Designing a minibinder against Helicobacter HypA

The target was the hydrogenase maturation factor HypA from Helicobacter: MHEYSVVQSFIELCGDYVRENDCQRVLEAKVKVGILSGIELGLFERALETFKVGSVLENAKIEYITQPLVLECRECGEVSETSKHLVQCPKCQSSEVKILDGEEMTLLHLEME

The starting binder had 66 residues: QNVYPKDESLLALAGSSESYEKQYKTLKKIVRRIEERGEYGKTERYRKIYNDAKKRIKELEEILNQ

Modelled complex:
């Protein structure tokens, strides 16, 4: 499952920040999850519960923010948000769109000590 | 101390550094730590972690031919 690999990368990235800032651990983390990221959040959280043992995240509180799909239509110019997984302009139904957000999972914020 | 990381994708980082061997070694360490400290039977949380880790280890052994 790719969730295990993403969890490992999350922990490693946080470890880098903890080390670079001369801290010991993460207290809180905020993660943005795009609806088209392909991440099953339940699977991610379960994998994290295992992998966080002995890591900088062991006792961290994690906040997840769901990011809708943000599209820029190349036909009508409209910038829109949608919670649908269909990559089409909601206004004109064109599939000629640029995805501006909603495809990634990103670390937004860390509180460390 | 508060940090607002660079806008890098966790998915992209996983794709560039994924290693089944690394997962395996990490899970073995976690299991050993739980066993050595006697933590397996102390809470439902650690029992679940232990069982999930052991299950994933078996899956990885099959992938890695171990």
């Amino acid at each position: 499952m790719h969730e295990y690999s993403v969890v490992q990368s999350f922990i490693e990235l946080c470890g880098d920040y903890v080390r670079e800032n001369d801290c010991q651990r993460v207290l809180e983390a905020k993660v943005k999850v795009g609806i088209l990221s392909g991440i099953e959040l339940g699977l991610f959280e379960r994998a994290l519960e295992t992998f966080k043992v002995g890591s900088v995240l062991e006792n961290a509180k994690i906040e997840y923010i769901t990011q809708p799909l943000v599209l820029e239509c190349r036909e009508c110019g409209e910038v829109s948000e949608t919670s649908k997984h269909l990559v089409q302009c909601p206004k004109c139904q064109s599939s000629e769109v640029k995805i501006l957000d909603g495809e990634e999972m990103t670390l937004l914020h860390l509180e460390m000590e | 101390q508060n940090v607002y990381p660079k806008d890098e994708s966790l998915l992209a980082l996983a794709g560039s550094s994924e290693s089944y061997e690394k997962q395996y070694k990490t899970l073995k360490k976690i299991v050993r730590r739980i066993e050595e400290r006697g933590e397996y039977g102390k809470t439902e949380r650690y029992r679940k972690i232990y069982n999930d880790a052991k299950k994933r280890i078996k899956e990885l052994e099959e992938i890695l031919n171990q």

Let's begin with the site. The binder's short opening strand paired with a HypA strand at L110 and M112. A long binder loop then crossed a hydrophobic patch around target F10, M105 and L107. Finally, two binder helices covered target Y4, F51 and V53, with charged residues around the rim. All structures and effects here came from computation, and none from experiment.

Round 1. E8V, S19N, Q23R and I30V in the binder were expected to lower affinity relative to the parent, meaning the best design so far. Binder Q23 had rested on target Y4 and F51, and arginine left both for polar contacts with target S9 and E12. The smaller V30 also lost target F51 and V53. Uncovering that surface may have outweighed V8's new backbone hydrogen bond, and the parent stayed.

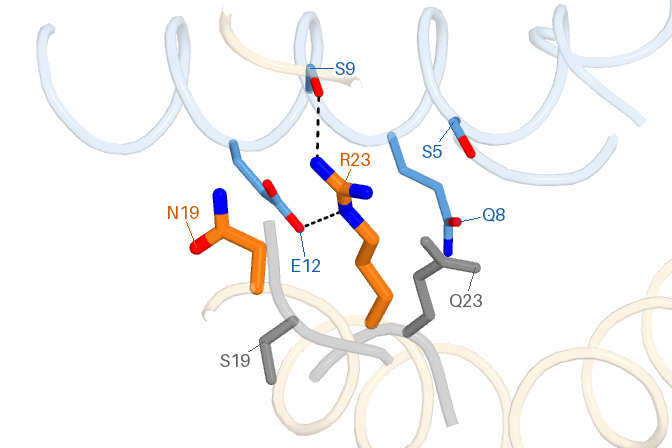
Q23R and S19N near target S5, Q8, S9 and E12, with the old binder overlaid on the new pose, old side chains gray, new ones orange and target residues blue. The close-ups each come from a single predicted structure, whose polar contacts are dashed; the text goes by what most predictions agree on, which may be fewer bonds.

Round 2. Introducing S19L, Q23E and R33K was predicted to lower binding, so they were dropped. Binder L19 gained packing on target S5, but E23 lost glutamine's hydrogen bond to that serine and its contact with target Q8. K33, like the arginine before it, only grazed HypA.

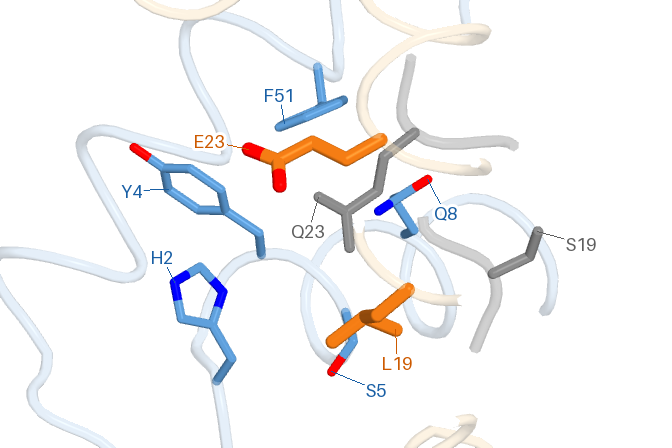
Q23E and S19L beside target Y4, S5, Q8 and F51.

Round 3. In this binder, R33V boosted predicted binding and gave a new parent. Neither side chain made much contact with nearby target V53, but binder R37 gained a salt bridge to target E58. Removing a neighboring positive charge may have helped R37 settle there, although the same bridge had appeared with lysine in round 2.

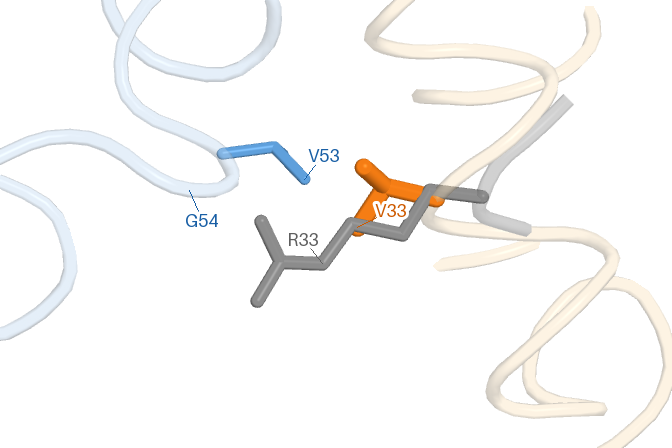
R33V near target V53 and G54.

Round 4. What S9I did to computed binding was weaken it greatly, and the parent stood. The binder's serine had hydrogen-bonded to target E104, whereas isoleucine lay against target L13. Binder L11 and A14 lost contacts too, suggesting that this version of the loop accommodated the mutation poorly.

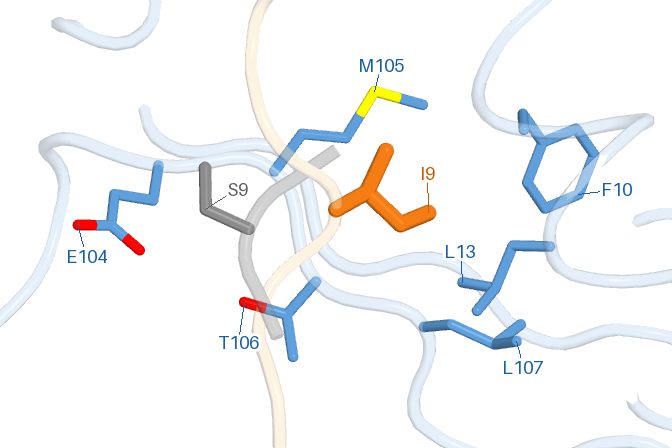
S9I among target F10, L13, E104 and M105.

Round 5. K22R, K29R and R56Y were together expected to lower affinity, and were set aside. Binder position 22 kept its salt bridge to target E12, position 56 still leaned on target Y4, and R29 merely brushed the surface. The contacts offered no clear explanation.

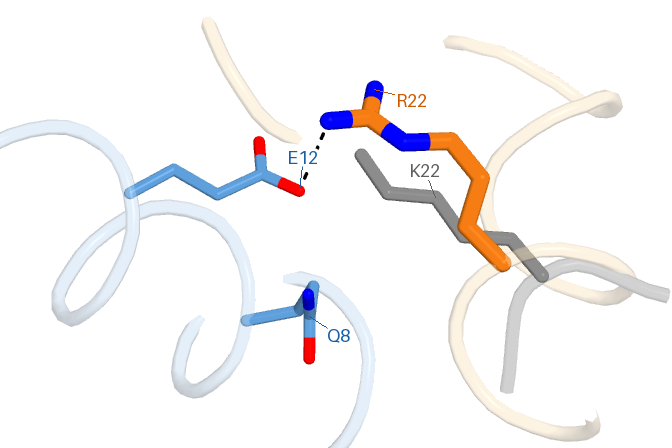
K22R beside target Q8 and E12.

Round 6. Introducing P5V was predicted to lower binding sharply. Valine kept proline's contacts with target Y17 and L107 and traded target H109 for L108, even adding a backbone hydrogen bond. Proline's ring restricts the backbone, so its value may have lain in shaping the loop. It stayed.

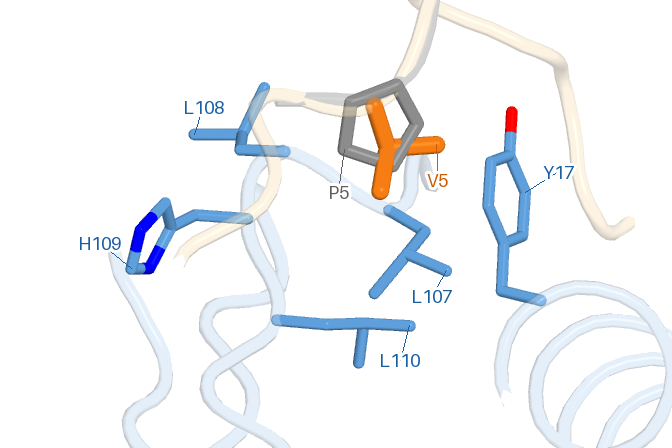
P5V against target Y17, L107, L108 and H109.

Round 7. V3Q, A14H, K48Q and A53L severely reduced modelled binding and were discarded. The variant could not be placed reliably on HypA, so its contacts were unknown. In the parent, binder V3 had nestled against target Y17 and M112, and A14 against target S5 and V6, where larger polar residues might fit badly.

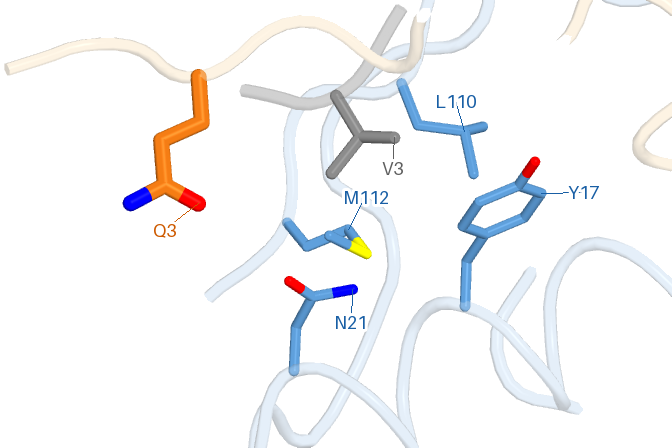
V3Q, overlaid on the earlier pose, near target Y17, N21, L110 and M112.

Round 8. What L11D, K29R, I30T and R56Y did to predicted binding was strengthen it, and all four entered the parent. Binder D11 gave up leucine's broad hydrophobic contacts, but R29 now hydrogen-bonded to the target backbone at F51 and V53, and T30 did so at T50. Binder Y56 hydrogen-bonded to target Y4 and covered F51, which position 30 had released. K29R and R56Y had been in a losing set in round 5 without these bonds, so their usefulness probably depended on their company.

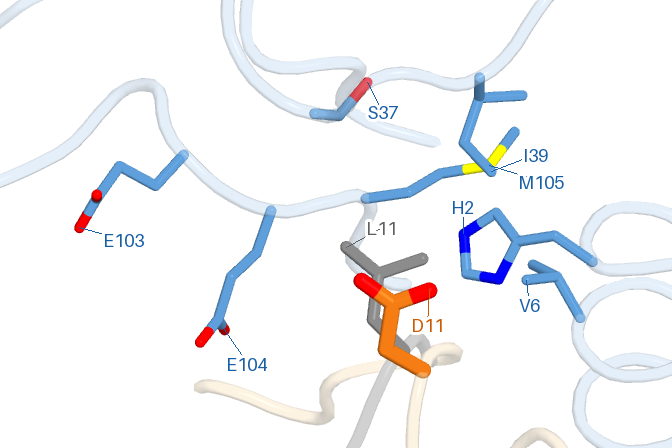
L11D near target H2, V6, S37, I39 and M105.

Round 9. S9I, L10K and L27A were expected to raise affinity, and were carried forward. Binder I9 took over L10's place on target F10 and M105, including the backbone hydrogen bond, and also reached target V31 and L107. K10 instead bonded through its backbone to target S9, while A27 largely let go of target F51. Why did S9I fare differently than in round 4? Plausibly, with leucines 10 and 11 gone, the loop could shift and seat isoleucine in the patch.

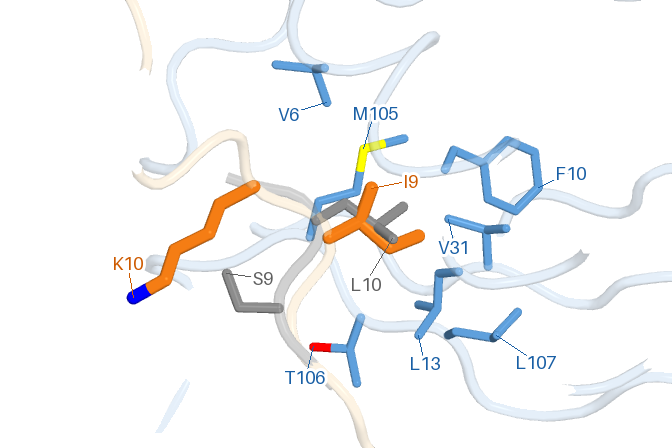
S9I and L10K among target F10, V31, M105 and L107.

Round 10. Introducing E8Y, K22Y, R29T and D52N was predicted to lower binding greatly, leaving the parent in place. Binder Y8 removed a like-charge pairing with target E104. However, Y22 and N52 lost the salt bridges to target E12 and R46, and T29 made none of arginine's backbone hydrogen bonds.

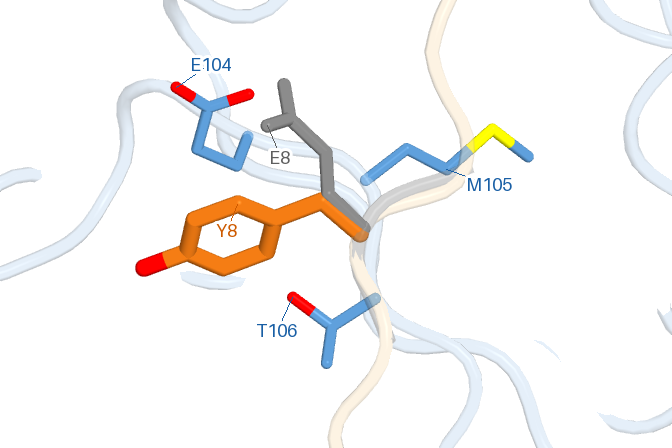
E8Y beside target E104, M105 and T106.

Round 11. E8L, K22I, R45M and D52A drastically reduced computed binding and were not kept. No dependable structure of the complex emerged. The last three mutations removed the binder's charged partners for target E12, E49 and R46, which could account for the loss.

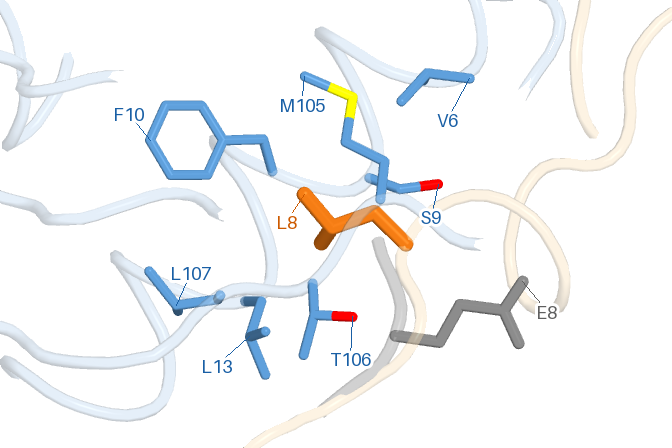
E8L with target F10, L13, M105 and L107.

Round 12. What Q23N did to modelled binding was weaken it greatly, so glutamine remained. It had spanned target Y4, S5, Q8 and F51, whereas asparagine held only F51. The binder's opening strand lost contacts as well. Both side chains end in an amide, so glutamine's extra reach seemed to matter.

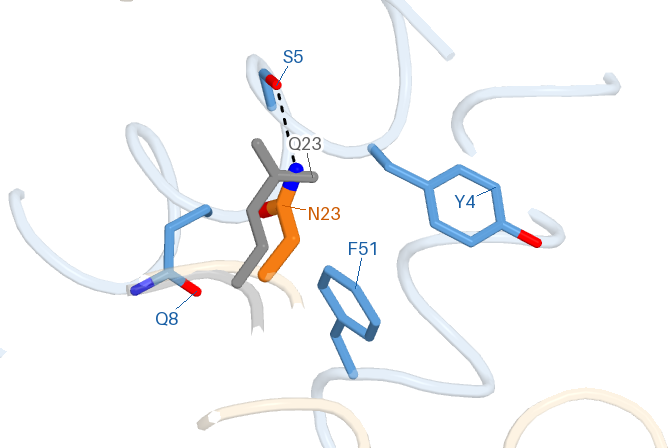
Q23N beside target Y4, S5, Q8 and F51.

Round 13. D52Y in the binder was expected to lower affinity and was dropped. Aspartate had formed a salt bridge with target R46, while tyrosine only skimmed target T50. This single mutation gave cleaner evidence than rounds 10 and 11 that a negative charge suited the spot.

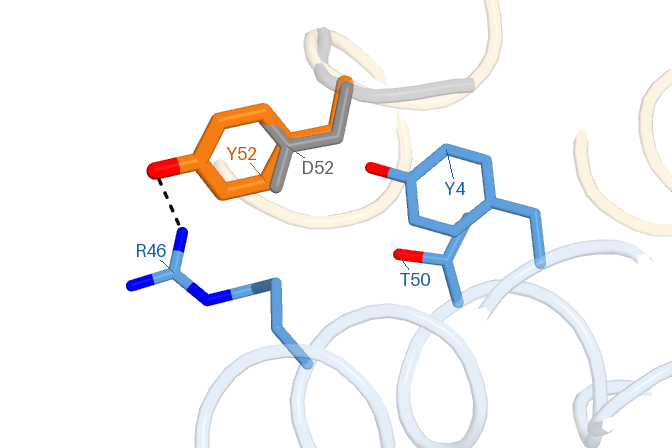
D52Y near target Y4, R46 and T50.

Round 14. Introducing R45K was predicted to leave binding essentially intact, and the parent was retained. Lysine lost arginine's salt bridge to target E49, but also escaped the nearby positive charge of target K52. The two effects may have cancelled.

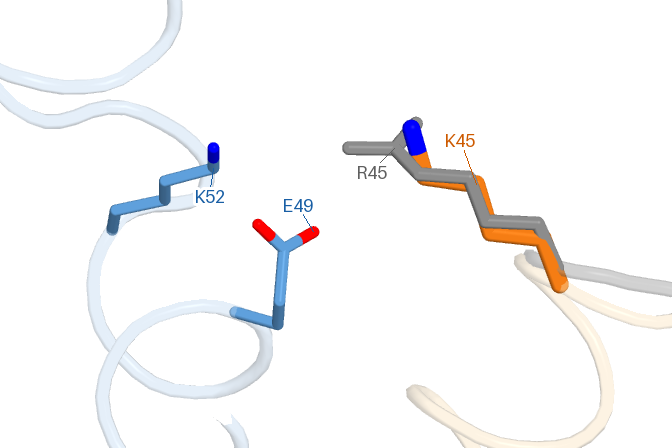
R45K near target E49 and K52.

Round 15. I9S, K22R, T30V and I34V strongly reduced predicted binding and were rejected. Binder S9 hydrogen-bonded to the backbone of target L107 but lacked all of isoleucine's hydrophobic packing. V30, having no hydroxyl, lost the bond to target T50. Contacts at binder positions 22 and 34 hardly changed, making the other two mutations likelier causes.

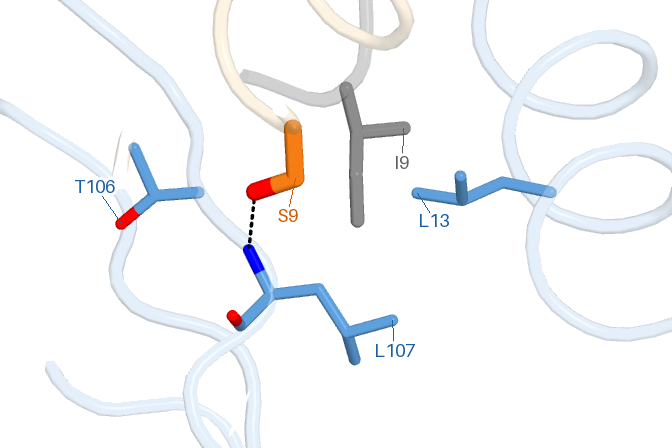
I9S near target L13, T106 and L107, with the old binder overlaid on the new pose.

Round 16. What P5K, K6R, D11S and R37Y did to computed binding was weaken it severely, so the parent stayed. The variant's position on HypA was too uncertain to interpret. It lacked the proline favored in round 6 and the arginine that had paired with target E58, and either absence might have contributed.

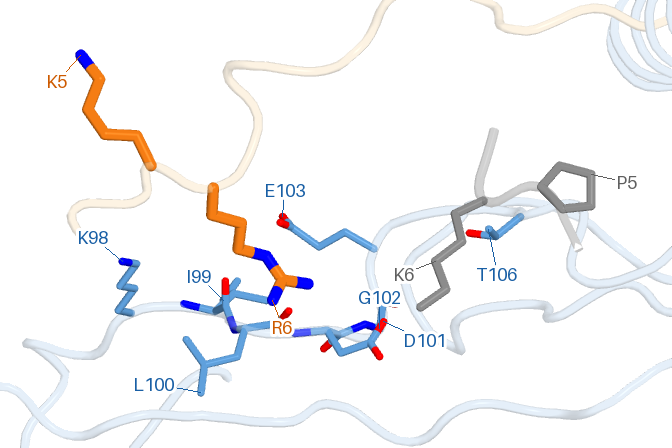
P5K and K6R, overlaid on the earlier pose, with target K98 through E103 and T106.

Round 17. E59H was expected to leave affinity about the same, and was not adopted. At this position in the binder's second helix, neither residue made lasting contact with HypA.

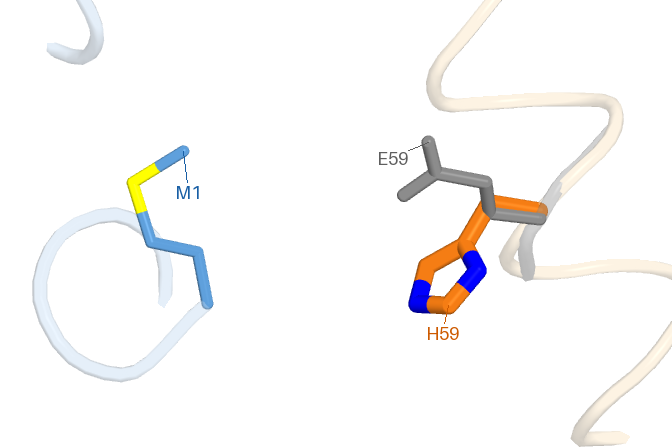
E59H with target M1.

Round 18. Introducing K6I, E8R, K10M and R29S was predicted to lower binding steeply, and none was kept. Binder I6 made a backbone hydrogen bond to target L108, R8 made one to target L107, and M10 occupied the patch that I9 had held. Meanwhile binder Q1 lost target N21 and C23, and S29 lost arginine's contacts. The chain appeared to have slipped along the target strand, at a cost the new packing did not repay.

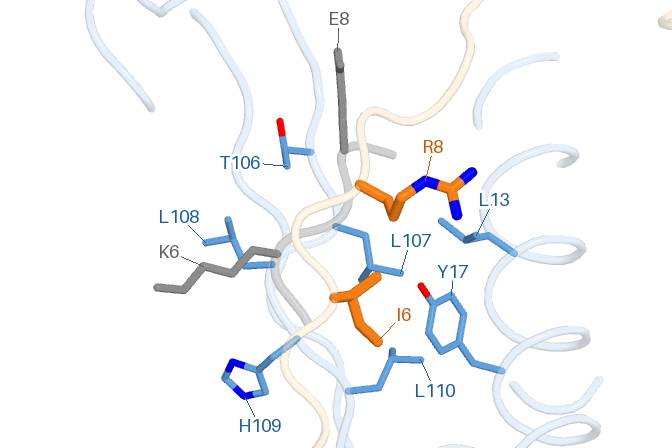
K6I and E8R near target L13, Y17, L107 and L108, with the old binder overlaid on the new pose.

Round 19. K10T, R29M and R37P greatly reduced modelled binding, and the parent stood. There was no trustworthy pose to inspect. Methionine could not reproduce binder R29's side-chain hydrogen bonds, while proline removed the partner of target E58 and may have disturbed the binder's first helix.

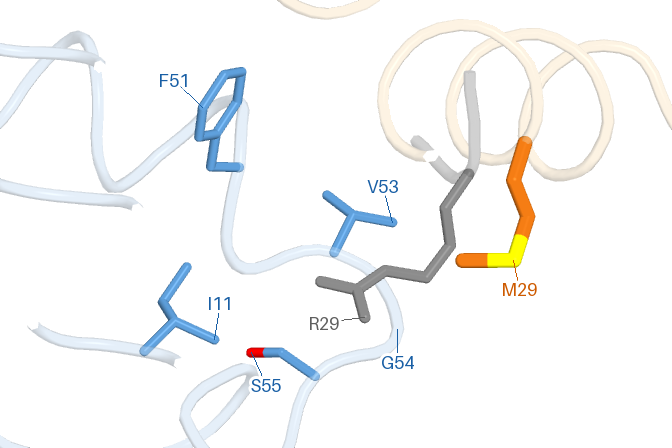
R29M, overlaid on the earlier pose, near target F51, V53, G54 and S55.

The best design overall came from round 9 and was predicted to bind far better than the start. It carried S9I, L10K, L11D, L27A, K29R, I30T, R33V and R56Y: QNVYPKDEIKDALAGSSESYEKQYKTAKRTVRVIEERGEYGKTERYRKIYNDAKKYIKELEEILNQ

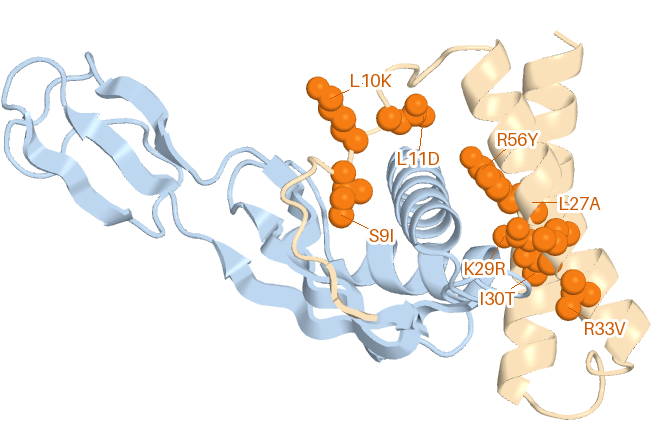
The whole final complex, with HypA pale blue, the binder pale orange and side chains that differ from the start as orange spheres.

So what did HypA want from a binder? Along the target strand, the predictions favored backbone pairing, with a hydrophobic V3 and a rigid P5 from the binder against target Y17. In the loop, they favored a hydrophobic anchor on target F10, V31, M105 and L107. Binder I9 filled that role when followed by polar K10 and D11, but not when followed by two leucines.

On the binder's helices, they favored glutamine at 23 and tyrosine at 56 against target Y4 and F51, a small nonpolar valine at 33, and the hydrogen-bond donors R29 and T30 facing the target backbone from T50 to V53. Support for positions 29, 30 and 56 came only from combined mutations. At the rim, the preferred design paired binder K22, R37 and D52 with target E12, E58 and R46, while binder positions 45 and 59 tolerated the substitutions tried.

The predictions argued against shortening binder Q23, replacing P5 or D52, or stripping several salt bridges at once. They also cautioned against adding hydrophobic loop residues without checking which existing contacts would be displaced.